An antibody Fv against an actinomycete response regulator

The starting design is an antibody Fv modelled against a largely helical patch of a response regulator transcription factor from Actinomycetes.

Target, possibly a single domain of the protein: MTADVQVWIVDDRPAFRRVAAAMISVSAGFTVAGEAASGEDAVELIRTRFGDETGLILMDINMPGIGGIEATRRIRDRHPELAVVLMSTYDTSDLPEEVSQCGAAGYVHKEALTPQLLTRLWRDLSPPTAPFRFRTPPL

Starting design: VH: EVQLQESGAELVRPGTSVKMSCKAAGYTSFNDIIGWVKQRPGHGLEWIGDIILFFGDTNYNEKFKGKATLTADTSSSTAYMQLSSLTSEDSALYYCARYSFGYGIILLYWGQGTLVTVSA VL: DIVMTQSPASLSASVGETVTITCRASENVGNFLTWYQQKQGKSPQLLVYNATNLMEGVPSRFSGSGSGTQFSLKINSLQPEDFGSYYCQHSATDQLTFGTGTKLEIK

Predicted starting complex, target first:
């Protein structure tokens, strides 16, 4: 009776949230727990809806408002048990320095997101308290 | 690069169905979305719907529900659109396009179009 | 559904003129607005994304502006290769509606 990893999808593009949700739905051991369209909404959603479950947040960097990096800082400050993995379309060589410094556990390129990547990512994030430790290879 | 290869022109009778294809080449993931667009002479572009290639998840413009059916074959990286109960209003050029999730670019790569002519 | 209305529906202009095409959304679409150019006999090509950003390879005489419900595409110093049709499209919802289109013809 192993509970699924609860995944929160945060991205300002409806089409990407739809792809991510579909990918997670076919990934054994993972369930979509919620979605948000902004960093501000993600912070509020986690504050009100996250319980004691095992959780993973897929967080887009480039969103209007506070953005993904600041949202990660706020969420990790209050919920250090939640793993946050940042996402973007940036080449990893071009990532802002803050990506590795905001409390995120890793980074994935959005086009590389697959069930296989999700499984590998989760395996490599254990233990959940380790510093920034996962990124996809460059495309 | 992604290249989209659409099937050839179709001349069909009213009341029948037609199925066209859009083969994606040059990408390594099956999680891309293929969209379909109708263009009648003098009527501009109409978005029909889209399909997530690997998962088969579909999303339709309400106007085209019951008219268009989108499917995919992940082993061949091919999306299909079937149009049913054809009328003269279905005579059009039909494009497929691959979405992009970057900086808001949705329909980045376009096929050459499939011409459908519905004639008695 | 969000309705996208372009104005004008057609436009005649001479080489060297400056033209502006507008796109109005019936609801706020933020900056999730894309412009496409379609030359006669060709597939549409992406011109502007996120309302204001030129696609790589697009000449700087093109510029996009606006947000929310009002958007414009401006073409400075019109060239012969700029004639064709222009379409806006929103991506603020999962219904990716195109604008009504603007045909740009040589005078």
């Amino acid at each position: 009776m192993t509970a699924d990893v609860q995944v929160w999808i945060v991205d300002d593009r409806p089409a990407f949230r739809r792809v991510a949700a579909a990918m997670i739905s076919v990934s054994a051991g993972f369930t979509v727990a919620g979605e948000a369209a902004s960093g501000e909404d993600a912070v509020e959603l986690i504050r009100t809806r996250f319980g004691d479950e095992t959780g993973l947040i897929l967080m887009d960097i480039n969103m209007p408002g506070i953005g993904g990096i600041e949202a990660t800082r706020r969420i990790r400050d209050r919920h250090p048990e939640l793993a946050v993995v940042l996402m973007s379309t940036y080449d990893t060589s071009d990532l802002p320095e803050e990506v590795s410094q905001c409390g995120a556990a890793g980074y994935v390129h959005k086009e590389a997101l697959t069930p296989q990547l999700l499984t590998r990512l989760w395996r490599d994030l254990s233990p959940p308290t380790a510093p920034f430790r996962f990124r996809t290879p460059p495309l | 690069e992604v290249q989209l290869q659409e099937s050839g022109a179709e001349l069909v009778r009213p009341g029948t169905s037609v199925k066209m294809s859009c083969k994606a080449a040059g990408y390594t993931s099956f999680n891309d979305i293929i969209g379909w667009v109708k263009q009648r002479p003098g009527h501009g572009l109409e978005w029909i719907g889209d399909i997530i290639l690997f998962f088969g998840d579909t999303n339709y413009n309400e106007k085209f529900k019951g008219k268009a059916t989108l499917t995919a074959d992940t082993s061949s990286s091919t999306a299909y659109m079937q149009l049913s109960s054809l009328t003269s209003e279905d005579s059009a050029l039909y494009y497929c396009a691959r979405y992009s999730f970057g900086y808001g670019i949705i329909l980045l790569y376009w096929g050459q179009g499939t011409l459908v002519t519905v004639s008695a | 559904d969000i309705v996208m209305t372009q104005s004008p529906a057609s436009l005649s202009a001479s080489v060297g003129e400056t033209v502006t095409i507008t796109c109005r959304a019936s609801e706020n679409v933020g900056n999730f607005l894309t412009w496409y150019q379609q030359k006669q006999g060709k597939s549409p090509q992406l011109l502007v994304y996120n309302a204001t950003n030129l696609m790589e390879g697009v000449p700087s005489r093109f510029s996009g502006s606006g947000s929310g419900t009002q958007f414009s595409l401006k073409i400075n110093s019109l060239q012969p290769e700029d004639f064709g049709s222009y379409y806006c499209q929103h991506s603020a919802t999962d219904q990716l509606t195109f604008g009504t289109g603007t045909k740009l013809e040589i005078k």

Numbering is sequential along each chain. Heavy-chain Asn31, Ile33, Ile52 and Phe101 surround the target's Val19, while heavy-chain Asp50 and Asp57 form salt bridges with its Arg18. Light-chain Phe32 and Asn50 meet the target's Arg13 loop.

All structures are modelled, and every effect reflects a computed assessment of the interface, not an experiment. Each mutant is made from, and compared with, the best design so far, called the template.

Q: What does threonine in place of heavy-chain Asn31, in CDR-H1, do?

A: It is predicted to be advantageous. Asparagine lies against the target's Val19 and hydrogen-bonds to its Leu113 backbone; threonine keeps only the Val19 contact. Its branched, partly nonpolar side chain may suit valine better. This mutant becomes the template.

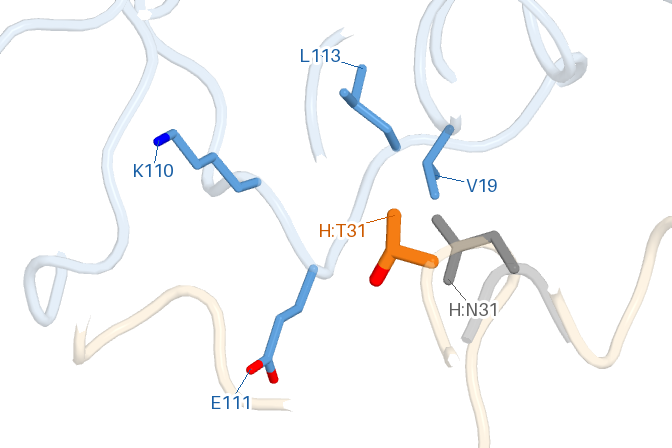
Threonine in place of heavy-chain Asn31, with the old side chain gray, the new one orange and the target's Val19, Lys110, Glu111 and Leu113 blue. Dashes in these pictures mark polar contacts in a single prediction; the text follows the consensus of the predictions, so the two can differ.

Q: And alanine in place of heavy-chain Thr31?

A: The predicted effect is negative. Alanine only grazes the target's Val19, probably being too short to cover it as threonine does. Thr31 stays.

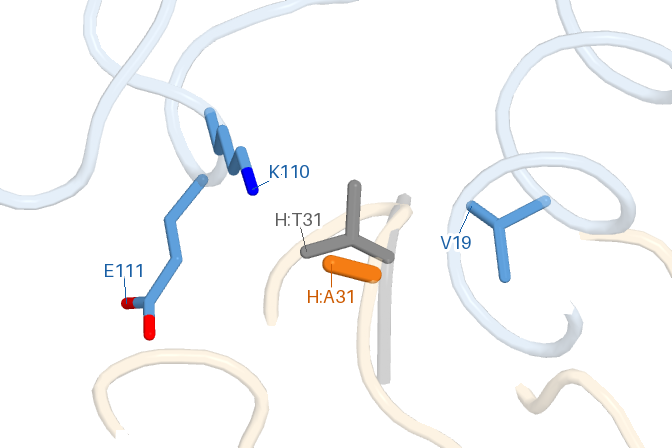
Alanine in place of heavy-chain Thr31, near the target's Val19, Lys110 and Glu111.

Q: How does valine in place of light-chain Ala92, in CDR-L3, fare?

A: It is predicted to be tolerated, with no real gain. Both residues merely brush the target's Pro14, so the extra bulk seems to go unused. The template is unchanged.

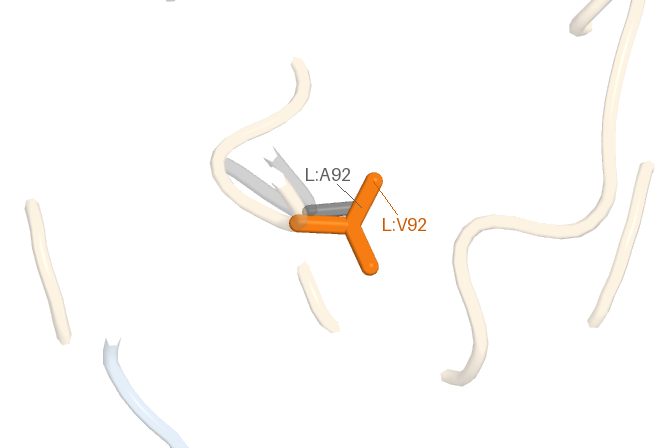
Valine in place of light-chain Ala92, with no target residue near enough to draw.

Q: What about asparagine in place of heavy-chain Phe101, in CDR-H3?

A: This is predicted to be damaging. The phenylalanine ring rests against the target's Phe16, whereas asparagine makes no lasting contact. A short polar group is probably a poor partner for this nonpolar surface. Phe101 stays.

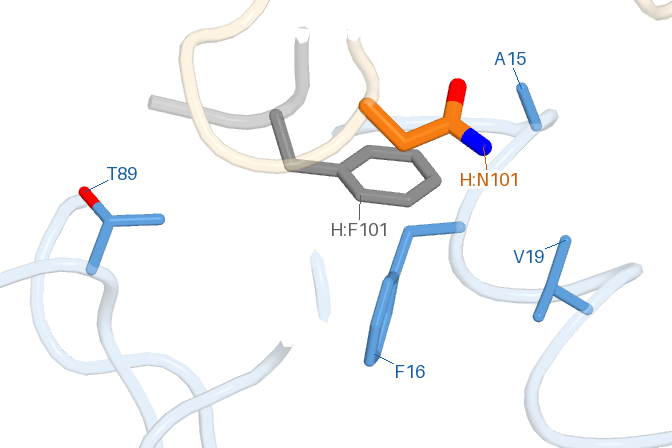
Asparagine in place of heavy-chain Phe101, near the target's Ala15, Phe16, Val19 and Thr89.

Q: What follows from glutamine in place of heavy-chain Ile52, tryptophan in place of heavy-chain Ile105 and isoleucine in place of light-chain Ala92?

A: The predicted effect is strongly negative. In the template, Ile52 lies against the target's Arg18 and Val19, Ile105 meets its Arg13, and Ala92 skims its Pro14. The mutant cannot be placed reliably, so its contacts are unknown. Polarity at 52 or bulk at 105 could be responsible, but neither is isolated. All three substitutions are dropped.

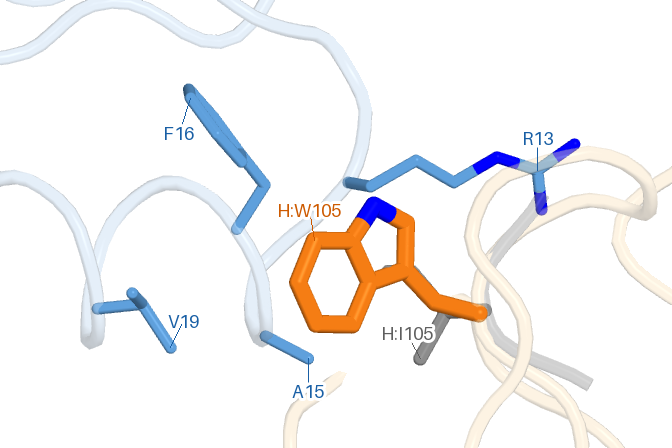
Tryptophan in place of heavy-chain Ile105, near the target's Arg13, Ala15, Phe16 and Val19.

Q: How do glycine in place of heavy-chain Ile33 and methionine in place of heavy-chain Phe101 fare?

A: Together they are predicted to be severely damaging. Glycine loses isoleucine's contact with the target's Val19, and methionine meets Val19 where phenylalanine met Phe16. Heavy-chain Tyr103 gains contact with the target's Thr89. Thinning the nonpolar cluster may explain the loss, though the blame cannot be divided. The template stands.

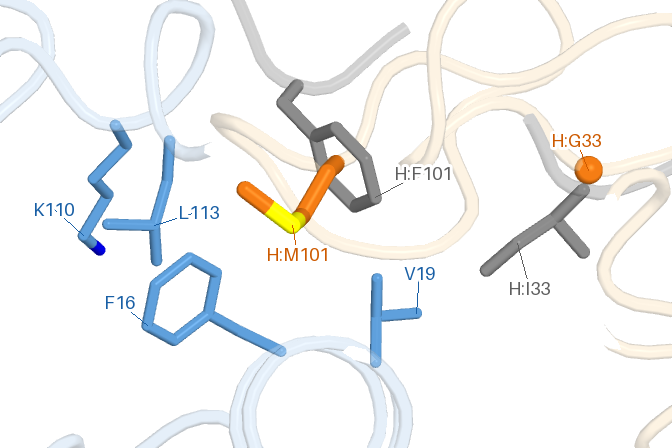
Glycine in place of heavy-chain Ile33 and methionine in place of heavy-chain Phe101, with the old binder overlaid on the new pose, near the target's Phe16, Val19, Lys110 and Leu113.

Q: What about tryptophan in place of heavy-chain Thr31, methionine in place of heavy-chain Phe101 and alanine in place of light-chain Asn50?

A: The predicted effect is negative. Tryptophan extends beyond the target's Val19 to Phe16, Ala20, Lys110, Glu111 and Leu113, hydrogen-bonding to the Lys110 and Glu111 backbone. Methionine keeps the contact with the target's Phe16 and adds a backbone hydrogen bond to its Arg13, while alanine loses asparagine's hydrogen bond to that arginine. A broader footprint does not ensure a better design, and the cause here is unresolved. None is kept.

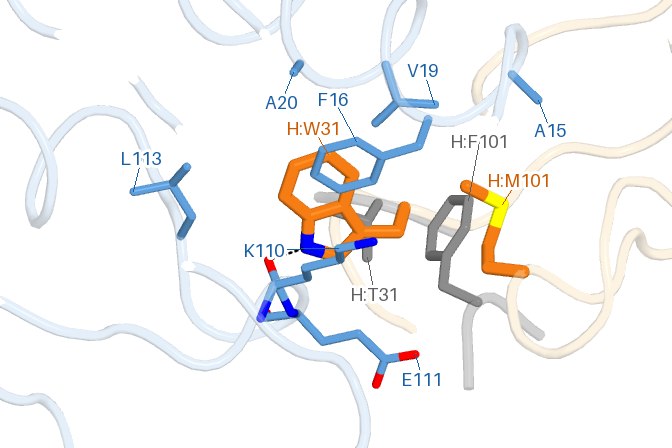
Tryptophan in place of heavy-chain Thr31 and methionine in place of heavy-chain Phe101, near the target's Phe16, Val19, Lys110, Glu111 and Leu113.

Q: What do histidine in place of heavy-chain Gly102 and methionine in place of light-chain Phe32 do?

A: The pair is predicted to be advantageous. Histidine, like glycine, only grazes the target's Thr89, and methionine lies against its Asp12 and Arg13 as phenylalanine did. These similar contacts do not explain the gain. Both substitutions enter the template.

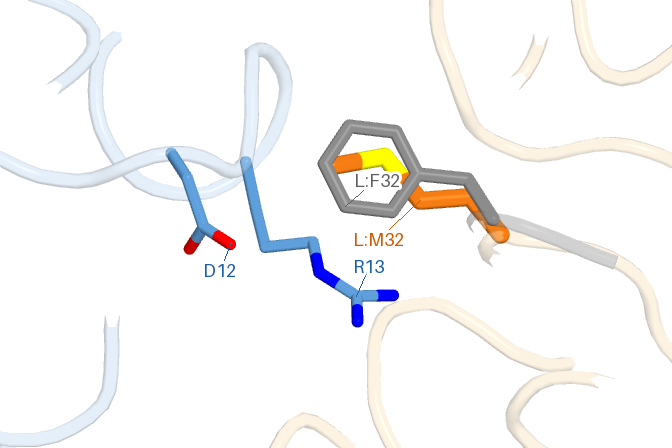
Methionine in place of light-chain Phe32, beside the target's Asp12 and Arg13.

Q: And leucine in place of heavy-chain Phe55, in CDR-H2?

A: The predicted effect is positive. Phenylalanine covers the target's Ala22, Met23 and Val26; leucine keeps Ala22 and Val26. A smaller aliphatic side chain may sit more comfortably on this helix face. Leu55 is carried forward.

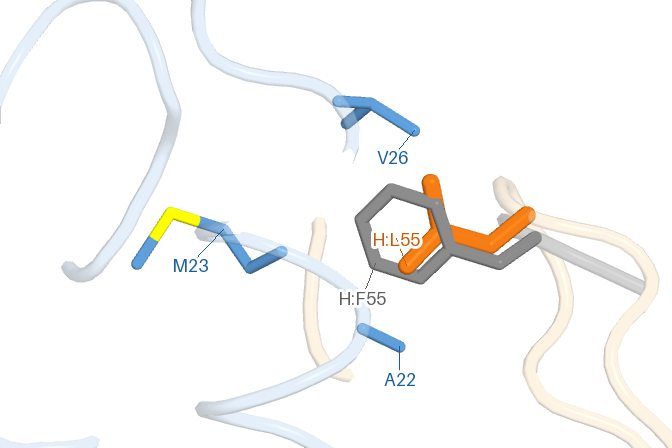
Leucine in place of heavy-chain Phe55, beside the target's Ala22, Met23 and Val26.

Q: How does leucine in place of light-chain Asp94, in CDR-L3, fare?

A: Its predicted effect is about neutral. Aspartate skims the target's Pro14, while leucine settles against Pro14, Ala15 and Arg18. The added contact brings no clear benefit, and the template is unchanged.

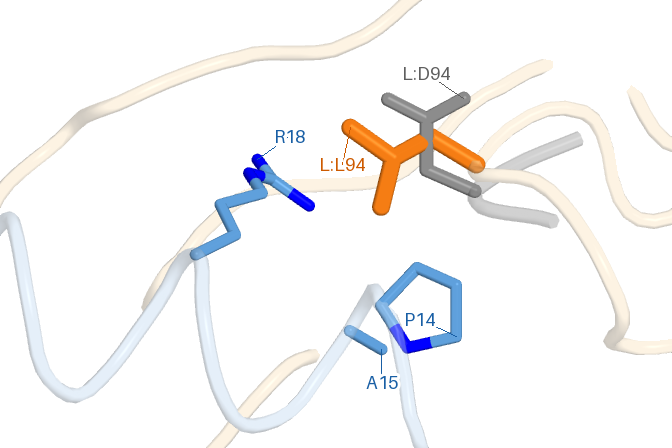
Leucine in place of light-chain Asp94, beside the target's Pro14, Ala15 and Arg18.

Q: What about asparagine in place of heavy-chain Ser29, arginine in place of heavy-chain His102 and leucine in place of light-chain Asp94?

A: This combination is predicted to be advantageous. Serine's hydrogen bond to the target's Glu111 backbone gives way to a faint contact. Histidine, which in the current template rests on and hydrogen-bonds to the target's Thr89, yields to an arginine brushing Thr89, His109 and Glu111. Leucine again covers the target's Pro14, Ala15 and Arg18. Since leucine alone was neutral, the heavy-chain substitutions probably contribute, perhaps through arginine's attraction to Glu111, although no salt bridge appears. All three join the template.

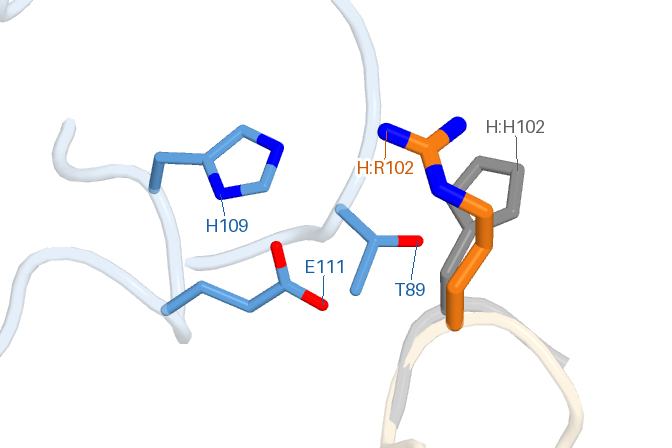
Arginine in place of heavy-chain His102, near the target's Thr89, His109 and Glu111.

Q: What follows from asparagine in place of heavy-chain Asp57 and serine in place of light-chain Asn53?

A: They are predicted to be tolerated, leaving the design about level. Asn57 keeps the backbone hydrogen bond to the target's Arg18 but loses the salt bridge. Light-chain position 53 stays clear of the target, and heavy-chain Arg102 settles against the target's Thr89. This salt bridge appears dispensable here. Neither substitution is kept.

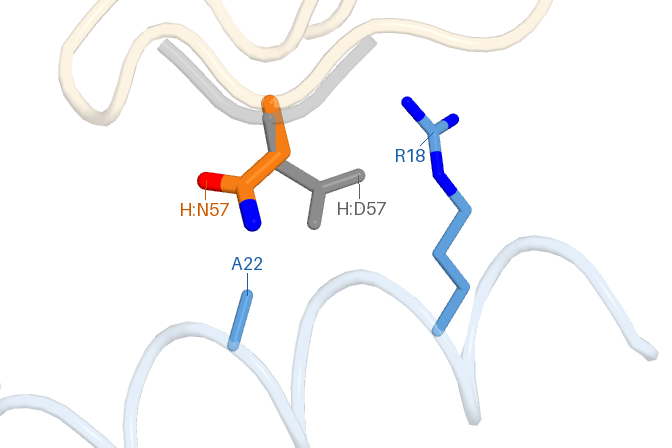
Asparagine in place of heavy-chain Asp57, near the target's Arg18 and Ala22.

Q: What do leucine in place of heavy-chain Phe30 and lysine in place of heavy-chain Ile52 do?

A: They are predicted to be severely damaging. In the template, Phe30 rests on the target's Met23, Thr114 and Pro115, and Ile52 on its Arg18 and Val19. The mutant has no dependable modelled position. Lysine might be repelled by Arg18 and suit Val19 poorly, but losing the ring at 30 could also matter. Both are dropped.

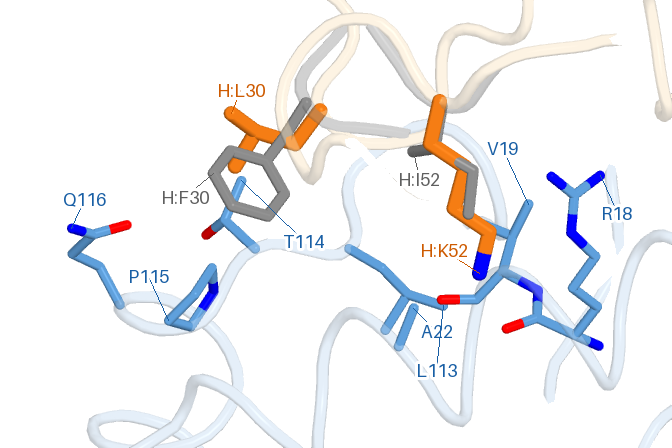
Leucine in place of heavy-chain Phe30 and lysine in place of heavy-chain Ile52, overlaid on the earlier design's pose, near the target's Arg18, Val19, Thr114 and Pro115.

Q: And tyrosine in place of heavy-chain Phe30?

A: It is predicted to be tolerated, without improvement. Either ring lies against the target's Met23, Thr114 and Pro115, so the hydroxyl seems to matter little. Phe30 stays.

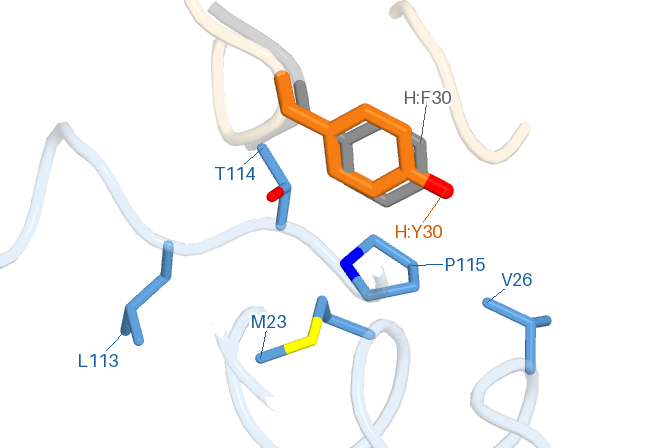
Tyrosine in place of heavy-chain Phe30, beside the target's Met23, Thr114 and Pro115.

Q: How does alanine in place of heavy-chain Leu108, in CDR-H3, fare?

A: The prediction hardly changes. Neither side chain holds a contact with the target, which probably explains the indifference. The template stands.

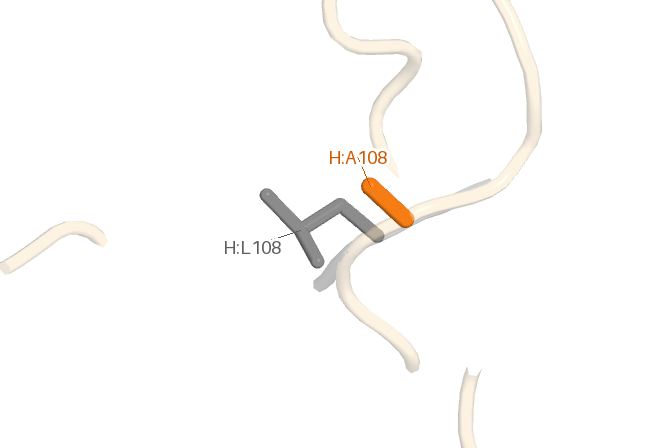
Alanine in place of heavy-chain Leu108, with no target residue near enough to draw.

The best design carries heavy-chain Asn29, Thr31, Leu55 and Arg102 with light-chain Met32 and Leu94. It is predicted to be far better than the start, and its interface is modelled with confidence.

Final design: VH: EVQLQESGAELVRPGTSVKMSCKAAGYTNFTDIIGWVKQRPGHGLEWIGDIILFLGDTNYNEKFKGKATLTADTSSSTAYMQLSSLTSEDSALYYCARYSFRYGIILLYWGQGTLVTVSA VL: DIVMTQSPASLSASVGETVTITCRASENVGNMLTWYQQKQGKSPQLLVYNATNLMEGVPSRFSGSGSGTQFSLKINSLQPEDFGSYYCQHSATLQLTFGTGTKLEIK

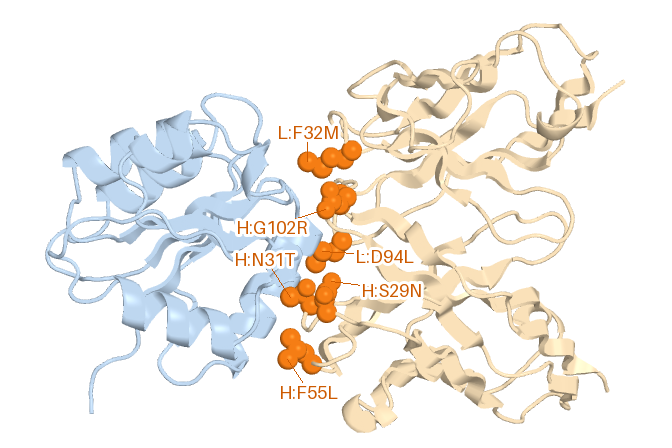
The whole final complex, with the target pale blue, the binder pale orange and side chains that differ from the start as orange spheres.

The predictions favor a close, largely nonpolar fit around the target's Phe16 and Val19, supplied by heavy-chain Thr31, Ile33, Ile52 and Phe101. Further along that helix, they prefer leucine to phenylalanine at heavy-chain 55 and accept either phenylalanine or tyrosine at heavy-chain 30. In the best design, the target's Arg18 meets heavy-chain Asp50 and Asp57, though the latter's charge seems optional. Its Arg13 is held by hydrogen bonds from light-chain Asn31 and Asn50 and the heavy-chain Gly104 backbone, with heavy-chain Ile105 and light-chain Met32 alongside.

The predictions disfavor alanine at heavy-chain 31 and asparagine at heavy-chain 101. From combined substitutions only, they also caution against glycine at heavy-chain 33, methionine at heavy-chain 101, and polar or charged side chains at heavy-chain 52. Around this core, they favor a suitable fit over simply adding contacts.